# Fitting an antibody to the loops of an RNA-recognition domain

How does a protein grip a surface made almost entirely of loops, where charged side chains and exposed backbone already have water as a partner? That was the problem posed by this site on the RRM domain of mouse RNA-binding protein 15.

Our target: KTLKISELGSQLSDEAVEDGLFHEFKRFGDVSVKISHLSGSGSGDERVAFVNFRRPEDARAAKHARGRLVLYDRPLKIEAVYV

Our starting antibody Fv: VH: QVQLQQSGPRLVRPSQTLSLTCAISGDSITSTDVSWSWIRQSPSRGLEWLGRTYYDEEWYNDYAVSVKSRITVNPDTSRNQFTLQLNSVTPEDTALYYCARKIYDSDGGDKQYFDYWGQGTLVTVSS VL: QSALTQPASVSGSPGQSITISCTGTSSLIGDPELLNWYQQHPDKAPKVLLYEVSKRPSGVSSRFSGSKSGNTASLTISGLQAEDQADYHCSSPTPGPSTVFGGGTKLTVL

Predicted starting complex, target first:
């Protein structure tokens, strides 16, 4: 089960994003983080992260966690991805 | 033009609750991509972020670890203002208190700073 | 936890360039590009001077510039003027929801 994280901005390196997201989401279960860069002319590169949980129930818990999950003070935009 | 106007008592006794209000004009407390913070300043600790409130489909709060057990920041949408309550104060809570808006750039997220501040309220905690 | 360390004071003469340092950690300065600088005149609230290490908001003079190397950020003021006499604070978000401020640097224009 995978969560898509968007609106990450350009202020963090890929390593900082991966480390921060891993730290933020590891409390819900076994997780891996992958960064994807989407090329866009005129607006620069778009960056998204995929947080993949081994167990689907852990991903649901993370998506529905009370309180806003944040990374460097910025609240995360989280969507479920089924594919 | 965004303006933050502070009000509240300037003298508080030890063990009492410090209460301050920040009234917002030129923006809505429910605006997206901003947060509303309290920050204090003293000679010994400099500027110290205390906590925030913000609206994103629901209200959220975050508090500094140093005050988390004693602090509450409450929004009031009908009056377009937010408050600080700090319980069980001691003389070490004597400081110049500011409210401030933090902006987050909604178009891909490059800006992240406090762009508007209240005028400051010097609060003295003394017998 | 880790704080941002600034010199307590710096001085310079009109027309000179001066630099104020802000030292922290990899998580606060080295890795992210999120460090801000605030200028604070006496009896006034702070005002953002630079964001993202080196970017100037509209209305901030090009005499103010910023950079970083490793875990140290630097604010440089060129062509020093009397009105630059103020306190300067660096600031960065933590990896969580908190914000950290440096201890502040008092700039005296001689």
């Amino acid at each position: 089960k995978t969560l898509k994280i968007s609106e990450l901005g350009s202020q963090l390196s890929d390593e900082a994003v991966e480390d921060g997201l891993f730290h933020e989401f590891k409390r819900f279960g076994d997780v891996s983080v992958k960064i994807s860069h989407l090329s866009g002319s005129g607006s620069g590169d778009e960056r998204v992260a995929f947080v993949n949980f081994r167990r689907p129930e852990d991903a649901r818990a993370a998506k529905h966690a009370r309180g806003r999950l944040v990374l460097y003070d910025r609240p995360l935009k989280i969507e479920a991805v089924y594919v | 033009q965004v303006q933050l106007q502070q009000s509240g008592p300037r003298l508080v006794r030890p063990s009492q609750t410090l209460s301050l209000t920040c009234a917002i004009s030129g923006d809505s407390i429910t605006s997206t991509d901003v947060s509303w913070s309290w920050i204090r300043q003293s000679p010994s600790r400099g500027l110290e972020w205390l906590g925030r409130t913000y609206y994103d489909e629901e209200w959220y709060n975050d508090y500094a670890v140093s005050v988390k057990s004693r602090i509450t920041v409450n929004p009031d949408t009908s009056r377009n203002q937010f408050t600080l309550q700090l319980n069980s104060v001691t003389p070490e809570d004597t400081a110049l208190y500011y409210c401030a808006r933090k902006i987050y750039d909604s178009d891909g997220g490059d800006k992240q700073y406090f762009d508007y501040w209240g005028q400051g309220t010097l609060v003295t905690v003394s017998s | 936890q880790s704080a941002l360390t600034q010199p307590a004071s710096v001085s310079g003469s009109p027309g000179q360039s001066i630099t104020i340092s802000c030292t922290g950690t990899s998580s606060l300065i080295g890795d992210p590009e999120l460090l801000n600088w605030y200028q604070q005149h006496p009896d006034k609230a702070p005002k953002v001077l630079l964001y993202e290490v080196s970017k100037r908001p509209s209305g901030v003079s090009s005499r103010f510039s910023g950079s970083k190397s490793g875990n140290t950020a630097s604010l440089t003021i060129s062509g020093l003027q009397a009105e630059d006499q103020a306190d300067y604070h660096c600031s960065s978000p933590t990896p969580g929801p908190s914000t950290v401020f440096g201890g502040g640097t008092k700039l005296t224009v001689l």

Numbering ran sequentially along each chain, without an antibody scheme. Every structure, and every judgment that binding rose, fell or held, was computed rather than measured.

## 1. Heavy-chain R52->F and D56->E, light-chain P93->K

For these replacements, the predicted outcome was a loss of affinity, so the start remained the running best. Originally, heavy-chain R52 and D56 formed salt bridges with target D73 and R68 respectively, while light-chain P93 lay against target Y72. The variant could not be placed reliably, leaving the cause open.

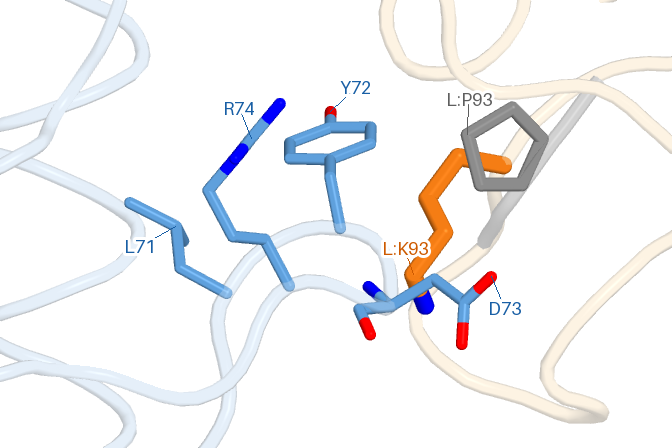
Light-chain P93->K, overlaid on the earlier pose near target Y72 and D73, with the old side chain gray, the new orange and the target blue. In every panel, a dashed line is a polar contact in that particular model; the discussion ignores those that don't recur across predictions.

## 2. Heavy-chain S106->A, light-chain P32->I

On this prediction, the pair would make binding stronger, and both entered the running best. Light-chain proline had touched target Y72; isoleucine reached L12 too, plausibly covering more nonpolar surface. Next door, the backbone of light-chain D31 gained hydrogen bonds to target S13, although its charge approached target E15. Heavy-chain A106 merely grazed target R74, but neither replacement was tested alone.

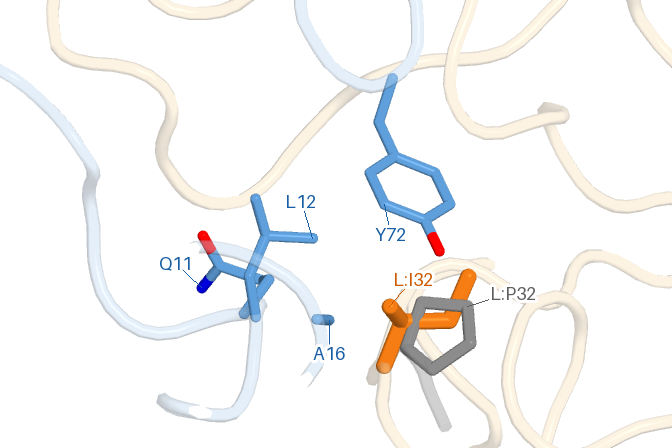
Light-chain P32->I beside target L12 and Y72.

## 3. Light-chain E33->N

The computed verdict was stabilizing for binding, and N33 was carried forward. Like glutamate, asparagine rested on target Q11 and paired with its backbone. Elsewhere, heavy-chain D110 gained contacts with target G9 and S10, and light-chain D31 no longer crowded target E15. Removing a negative charge may have helped this acidic loop settle.

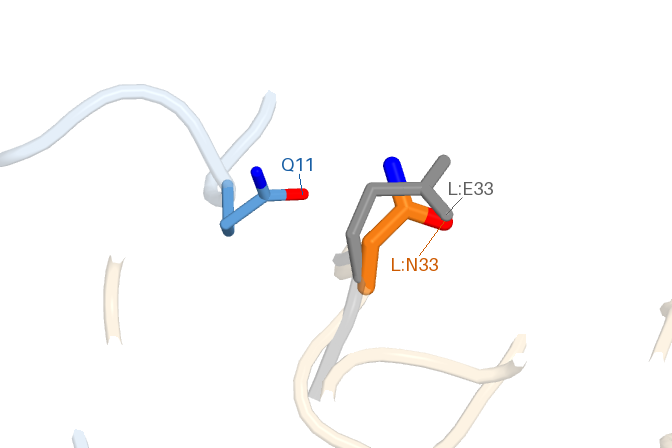
Light-chain E33->N beside target Q11.

## 4. Heavy-chain R52->Y, light-chain T94->S

Here the predicted outcome was lower affinity, and the running best stood. Tyrosine still hydrogen-bonded to target D73, but could not supply arginine's salt bridge. Light-chain position 94 stayed marginal either way, so the missing positive charge seemed the likelier cause.

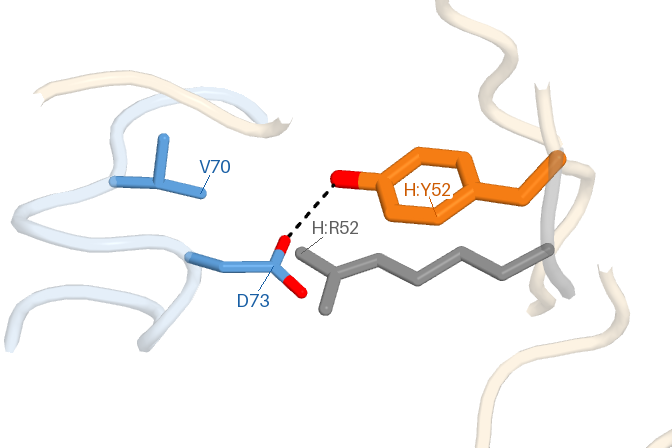
Heavy-chain R52->Y beside target V70 and D73.

## 5. Light-chain P95->L

As modelled, this replacement would make binding far weaker, and it was dropped. Leucine kept proline's contacts with target Y72 and added G20 and H23. Yet light-chain S27 lost its hydrogen bond to target Y72, and light-chain D31 its bonds to target S13. Extra bulk, or the loss of proline's rigidity, apparently disturbed the neighboring loop.

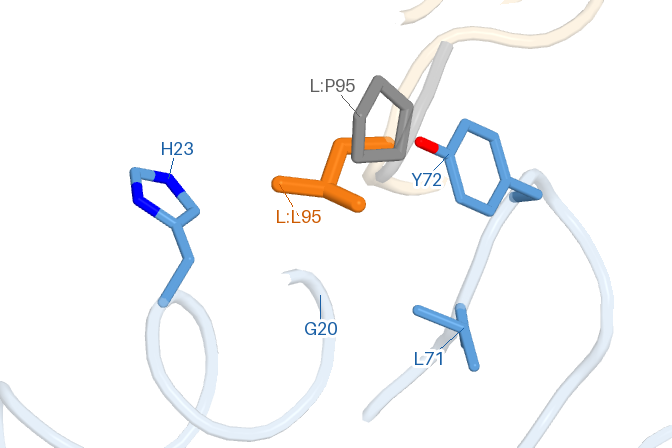
Light-chain P95->L among target G20, H23 and Y72.

## 6. Heavy-chain D110->G, light-chain P93->T and T99->A

The computed verdict was roughly neutral, and the running best stayed. Glycine surrendered aspartate's hydrogen bonds to target S10 and Q11. Light-chain T93 touched target D73 as well as Y72, while alanine gave up only a glancing contact. New interactions, including a salt bridge from heavy-chain D56 to target R68, may have compensated.

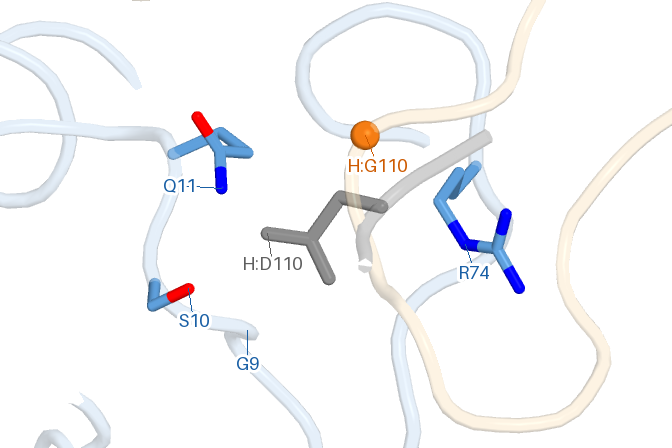
Heavy-chain D110->G near target G9, S10 and Q11.

## 7. Heavy-chain Y104->H, light-chain N33->R and P97->K

For this trio, the prediction was a large loss of affinity; none was kept. Histidine lacked tyrosine's hydrogen bond to target D73 and its contact with R74. Lysine still touched target V70 and paired with E24, but approached the positive R27. Arginine preserved the contacts with target Q11. The whole pose shifted, making blame hard to assign.

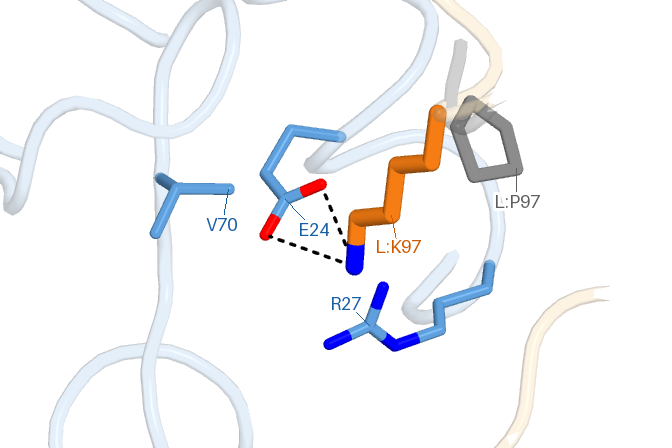
Light-chain P97->K near target E24, R27 and V70, with the old binder overlaid on the new pose.

## 8. Heavy-chain A106->S, D110->G and Q112->S

On this prediction, binding would be little different, so the running best held. Heavy-chain position 110 again lost its hydrogen bonds, position 112 released the backbone of target Y72, and position 106 had no lasting contact either way. Light-chain E52 gained a hydrogen bond to target Q11. Perhaps the lost bonds had scarcely repaid the cost of displacing water.

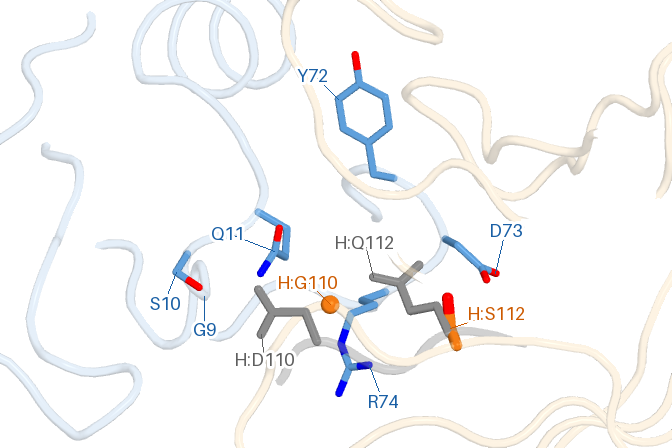
Heavy-chain D110->G and Q112->S near target S10, Q11 and Y72.

## 9. Heavy-chain K102->N

The modelled verdict was destabilizing for binding, and lysine stayed. Its salt bridge and packing with target D73 gave way to a hydrogen bond, while heavy-chain Y104 lost its own bond to that aspartate. As in design 4, a neutral donor seemed a poor substitute for positive charge, this time with no accompanying replacement.

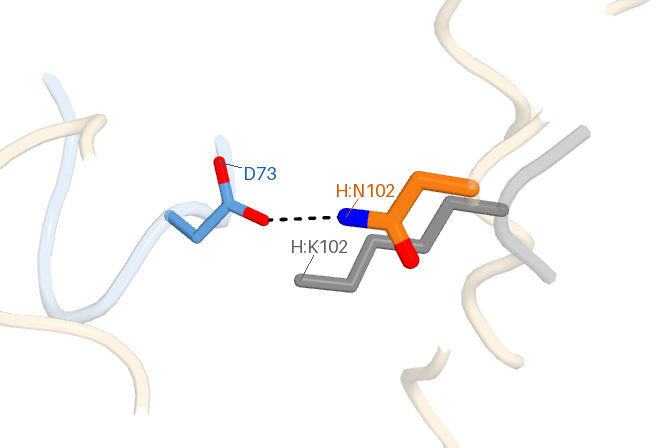
Heavy-chain K102->N beside target D73.

## 10. Heavy-chain D105->E, D107->K and D110->G

The predicted outcome was a gain of affinity, and all three joined the running best. Heavy-chain position 105 kept its backbone hydrogen bond to target R74, and heavy-chain G109 gained one. Lysine brushed target E7 and G9, where aspartate had made no lasting contact, while glycine shed the bonds to target S10 and Q11. A less negative loop near target E7 may have helped, though no single replacement could claim the credit.

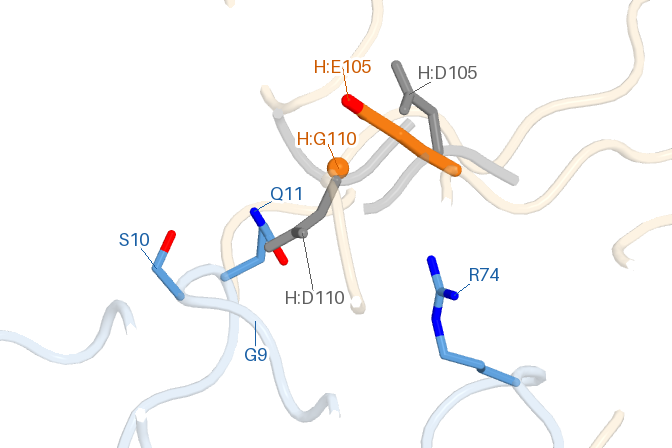
Heavy-chain D110->G and D105->E near target S10, Q11 and R74.

## 11. Light-chain D31->N

By this calculation, asparagine would leave binding about the same, and it was not adopted. Both residues held target S13 through their backbone, which probably explained the tolerance.

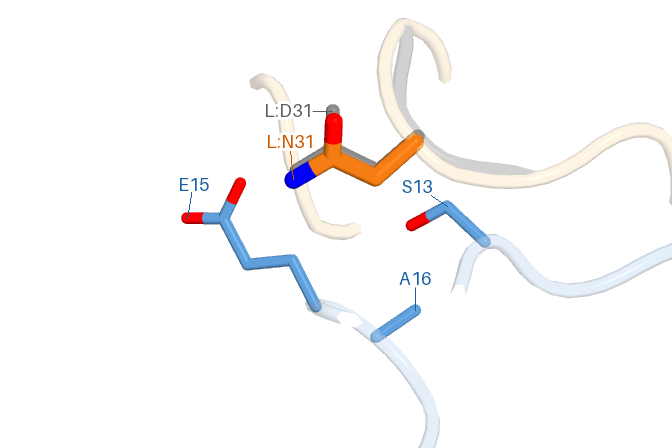
Light-chain D31->N beside target S13, E15 and A16.

## 12. Light-chain E52->T and P97->M

The computed verdict was strongly destabilizing for binding, and both were set aside. Threonine still met target Q11, and methionine target V70, so the direct contacts explained little. Elsewhere, backbone hydrogen bonds to target R74 and S13 disappeared, and heavy-chain D33 approached the like-charged target E7, suggesting a wider rearrangement.

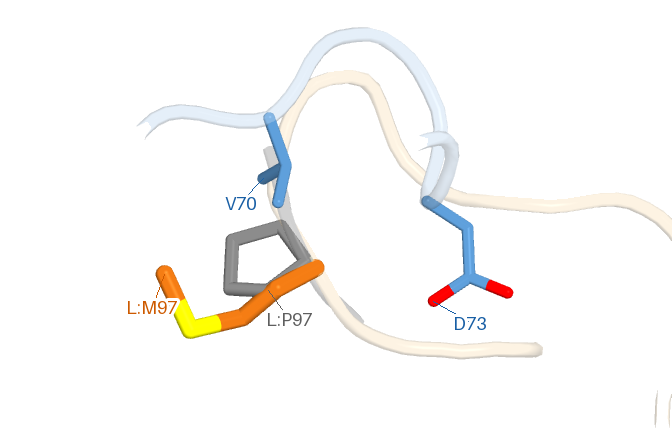
Light-chain P97->M beside target V70 and D73.

## 13. Light-chain S27->V, T94->A and G96->Y

For these three, predicted affinity fell steeply, leaving the running best unchanged. Valine preserved the backbone bond to target Y72, and light-chain position 94 remained peripheral. Tyrosine, however, lost glycine's backbone pairing with target D73, and heavy-chain K102 and Y104 stopped packing against that aspartate. The turn may have needed a geometry that glycine adopts most easily.

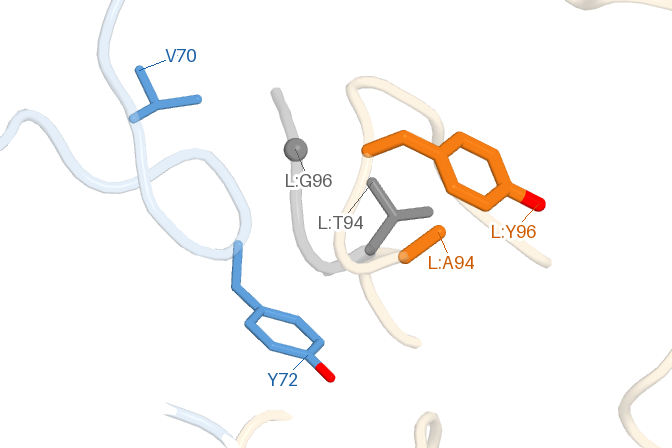
Light-chain G96->Y and T94->A near target V70 and Y72.

## 14. Light-chain P95->W

On this prediction, tryptophan would make binding much weaker, so proline remained. Like leucine, it retained the contacts with target Y72 and reached G20 and H23, while light-chain S27 again lost its bond to target Y72. Twice, then, a larger side chain had touched more and fared far worse.

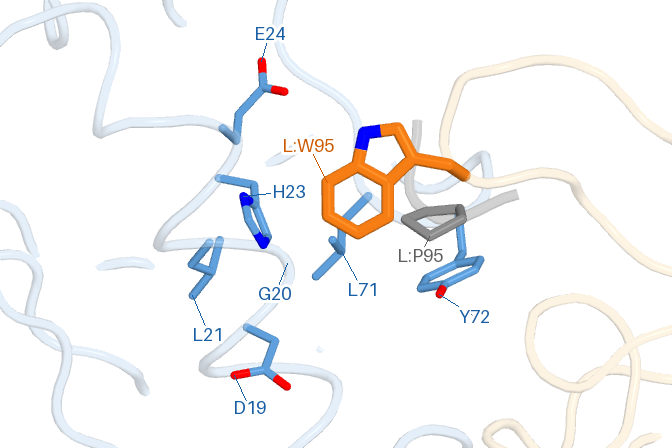
Light-chain P95->W among target G20, H23 and Y72.

## 15. Light-chain D31->I

The modelled verdict was essentially neutral, and aspartate stayed. Isoleucine preserved the backbone bonds to target S13 and added contact with E15 and A16, without evident benefit. Again, the backbone seemed to do the work.

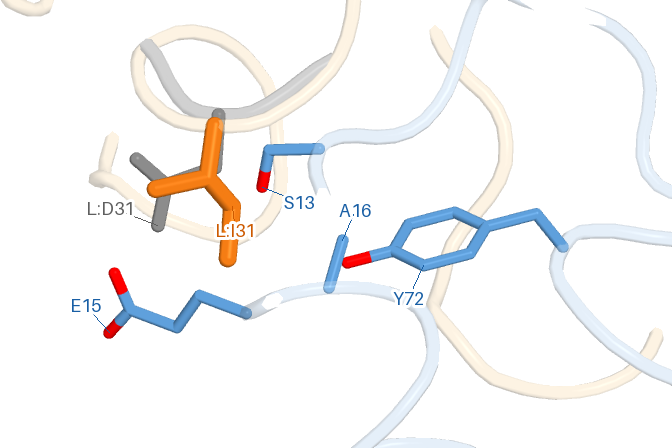
Light-chain D31->I beside target S13, E15 and A16.

## What this target wanted

Design 10 was the best overall, predicted to bind far better than the start, with a moderately confident interface. It carried light-chain P32->I and E33->N, plus heavy-chain D105->E, S106->A, D107->K and D110->G.

Its sequence: VH: QVQLQQSGPRLVRPSQTLSLTCAISGDSITSTDVSWSWIRQSPSRGLEWLGRTYYDEEWYNDYAVSVKSRITVNPDTSRNQFTLQLNSVTPEDTALYYCARKIYEAKGGGKQYFDYWGQGTLVTVSS VL: QSALTQPASVSGSPGQSITISCTGTSSLIGDINLLNWYQQHPDKAPKVLLYEVSKRPSGVSSRFSGSKSGNTASLTISGLQAEDQADYHCSSPTPGPSTVFGGGTKLTVL

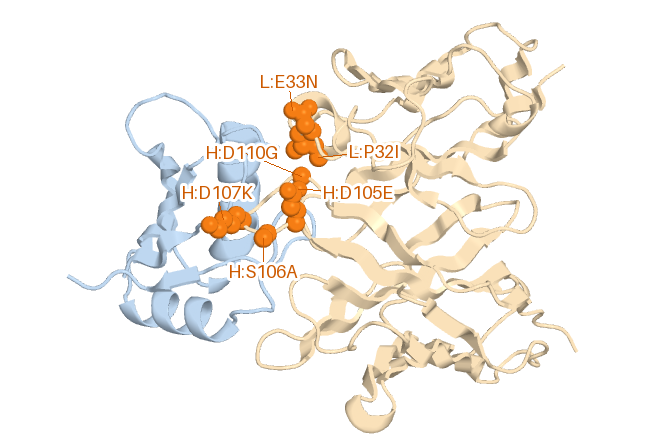
The final complex, with the target pale blue, the binder pale orange and side chains differing from the start as orange spheres.

So what did the predictions favor? At target D73, they favored positive partners, heavy-chain R52 and K102, supported by heavy-chain Y104. Around target V70, Y72 and D73, they favored the compact light-chain P95, G96 and P97 turn, with the clearest evidence for P95. Along target Q11 to S13, they favored hydrophobic light-chain I32, neutral N33 and intact backbone bonds from position 31, whose side chain mattered little. A less acidic third heavy-chain binding loop also fared well. They argued against neutralizing the partners of target D73, and against enlarging the light-chain turn at the expense of backbone hydrogen bonds.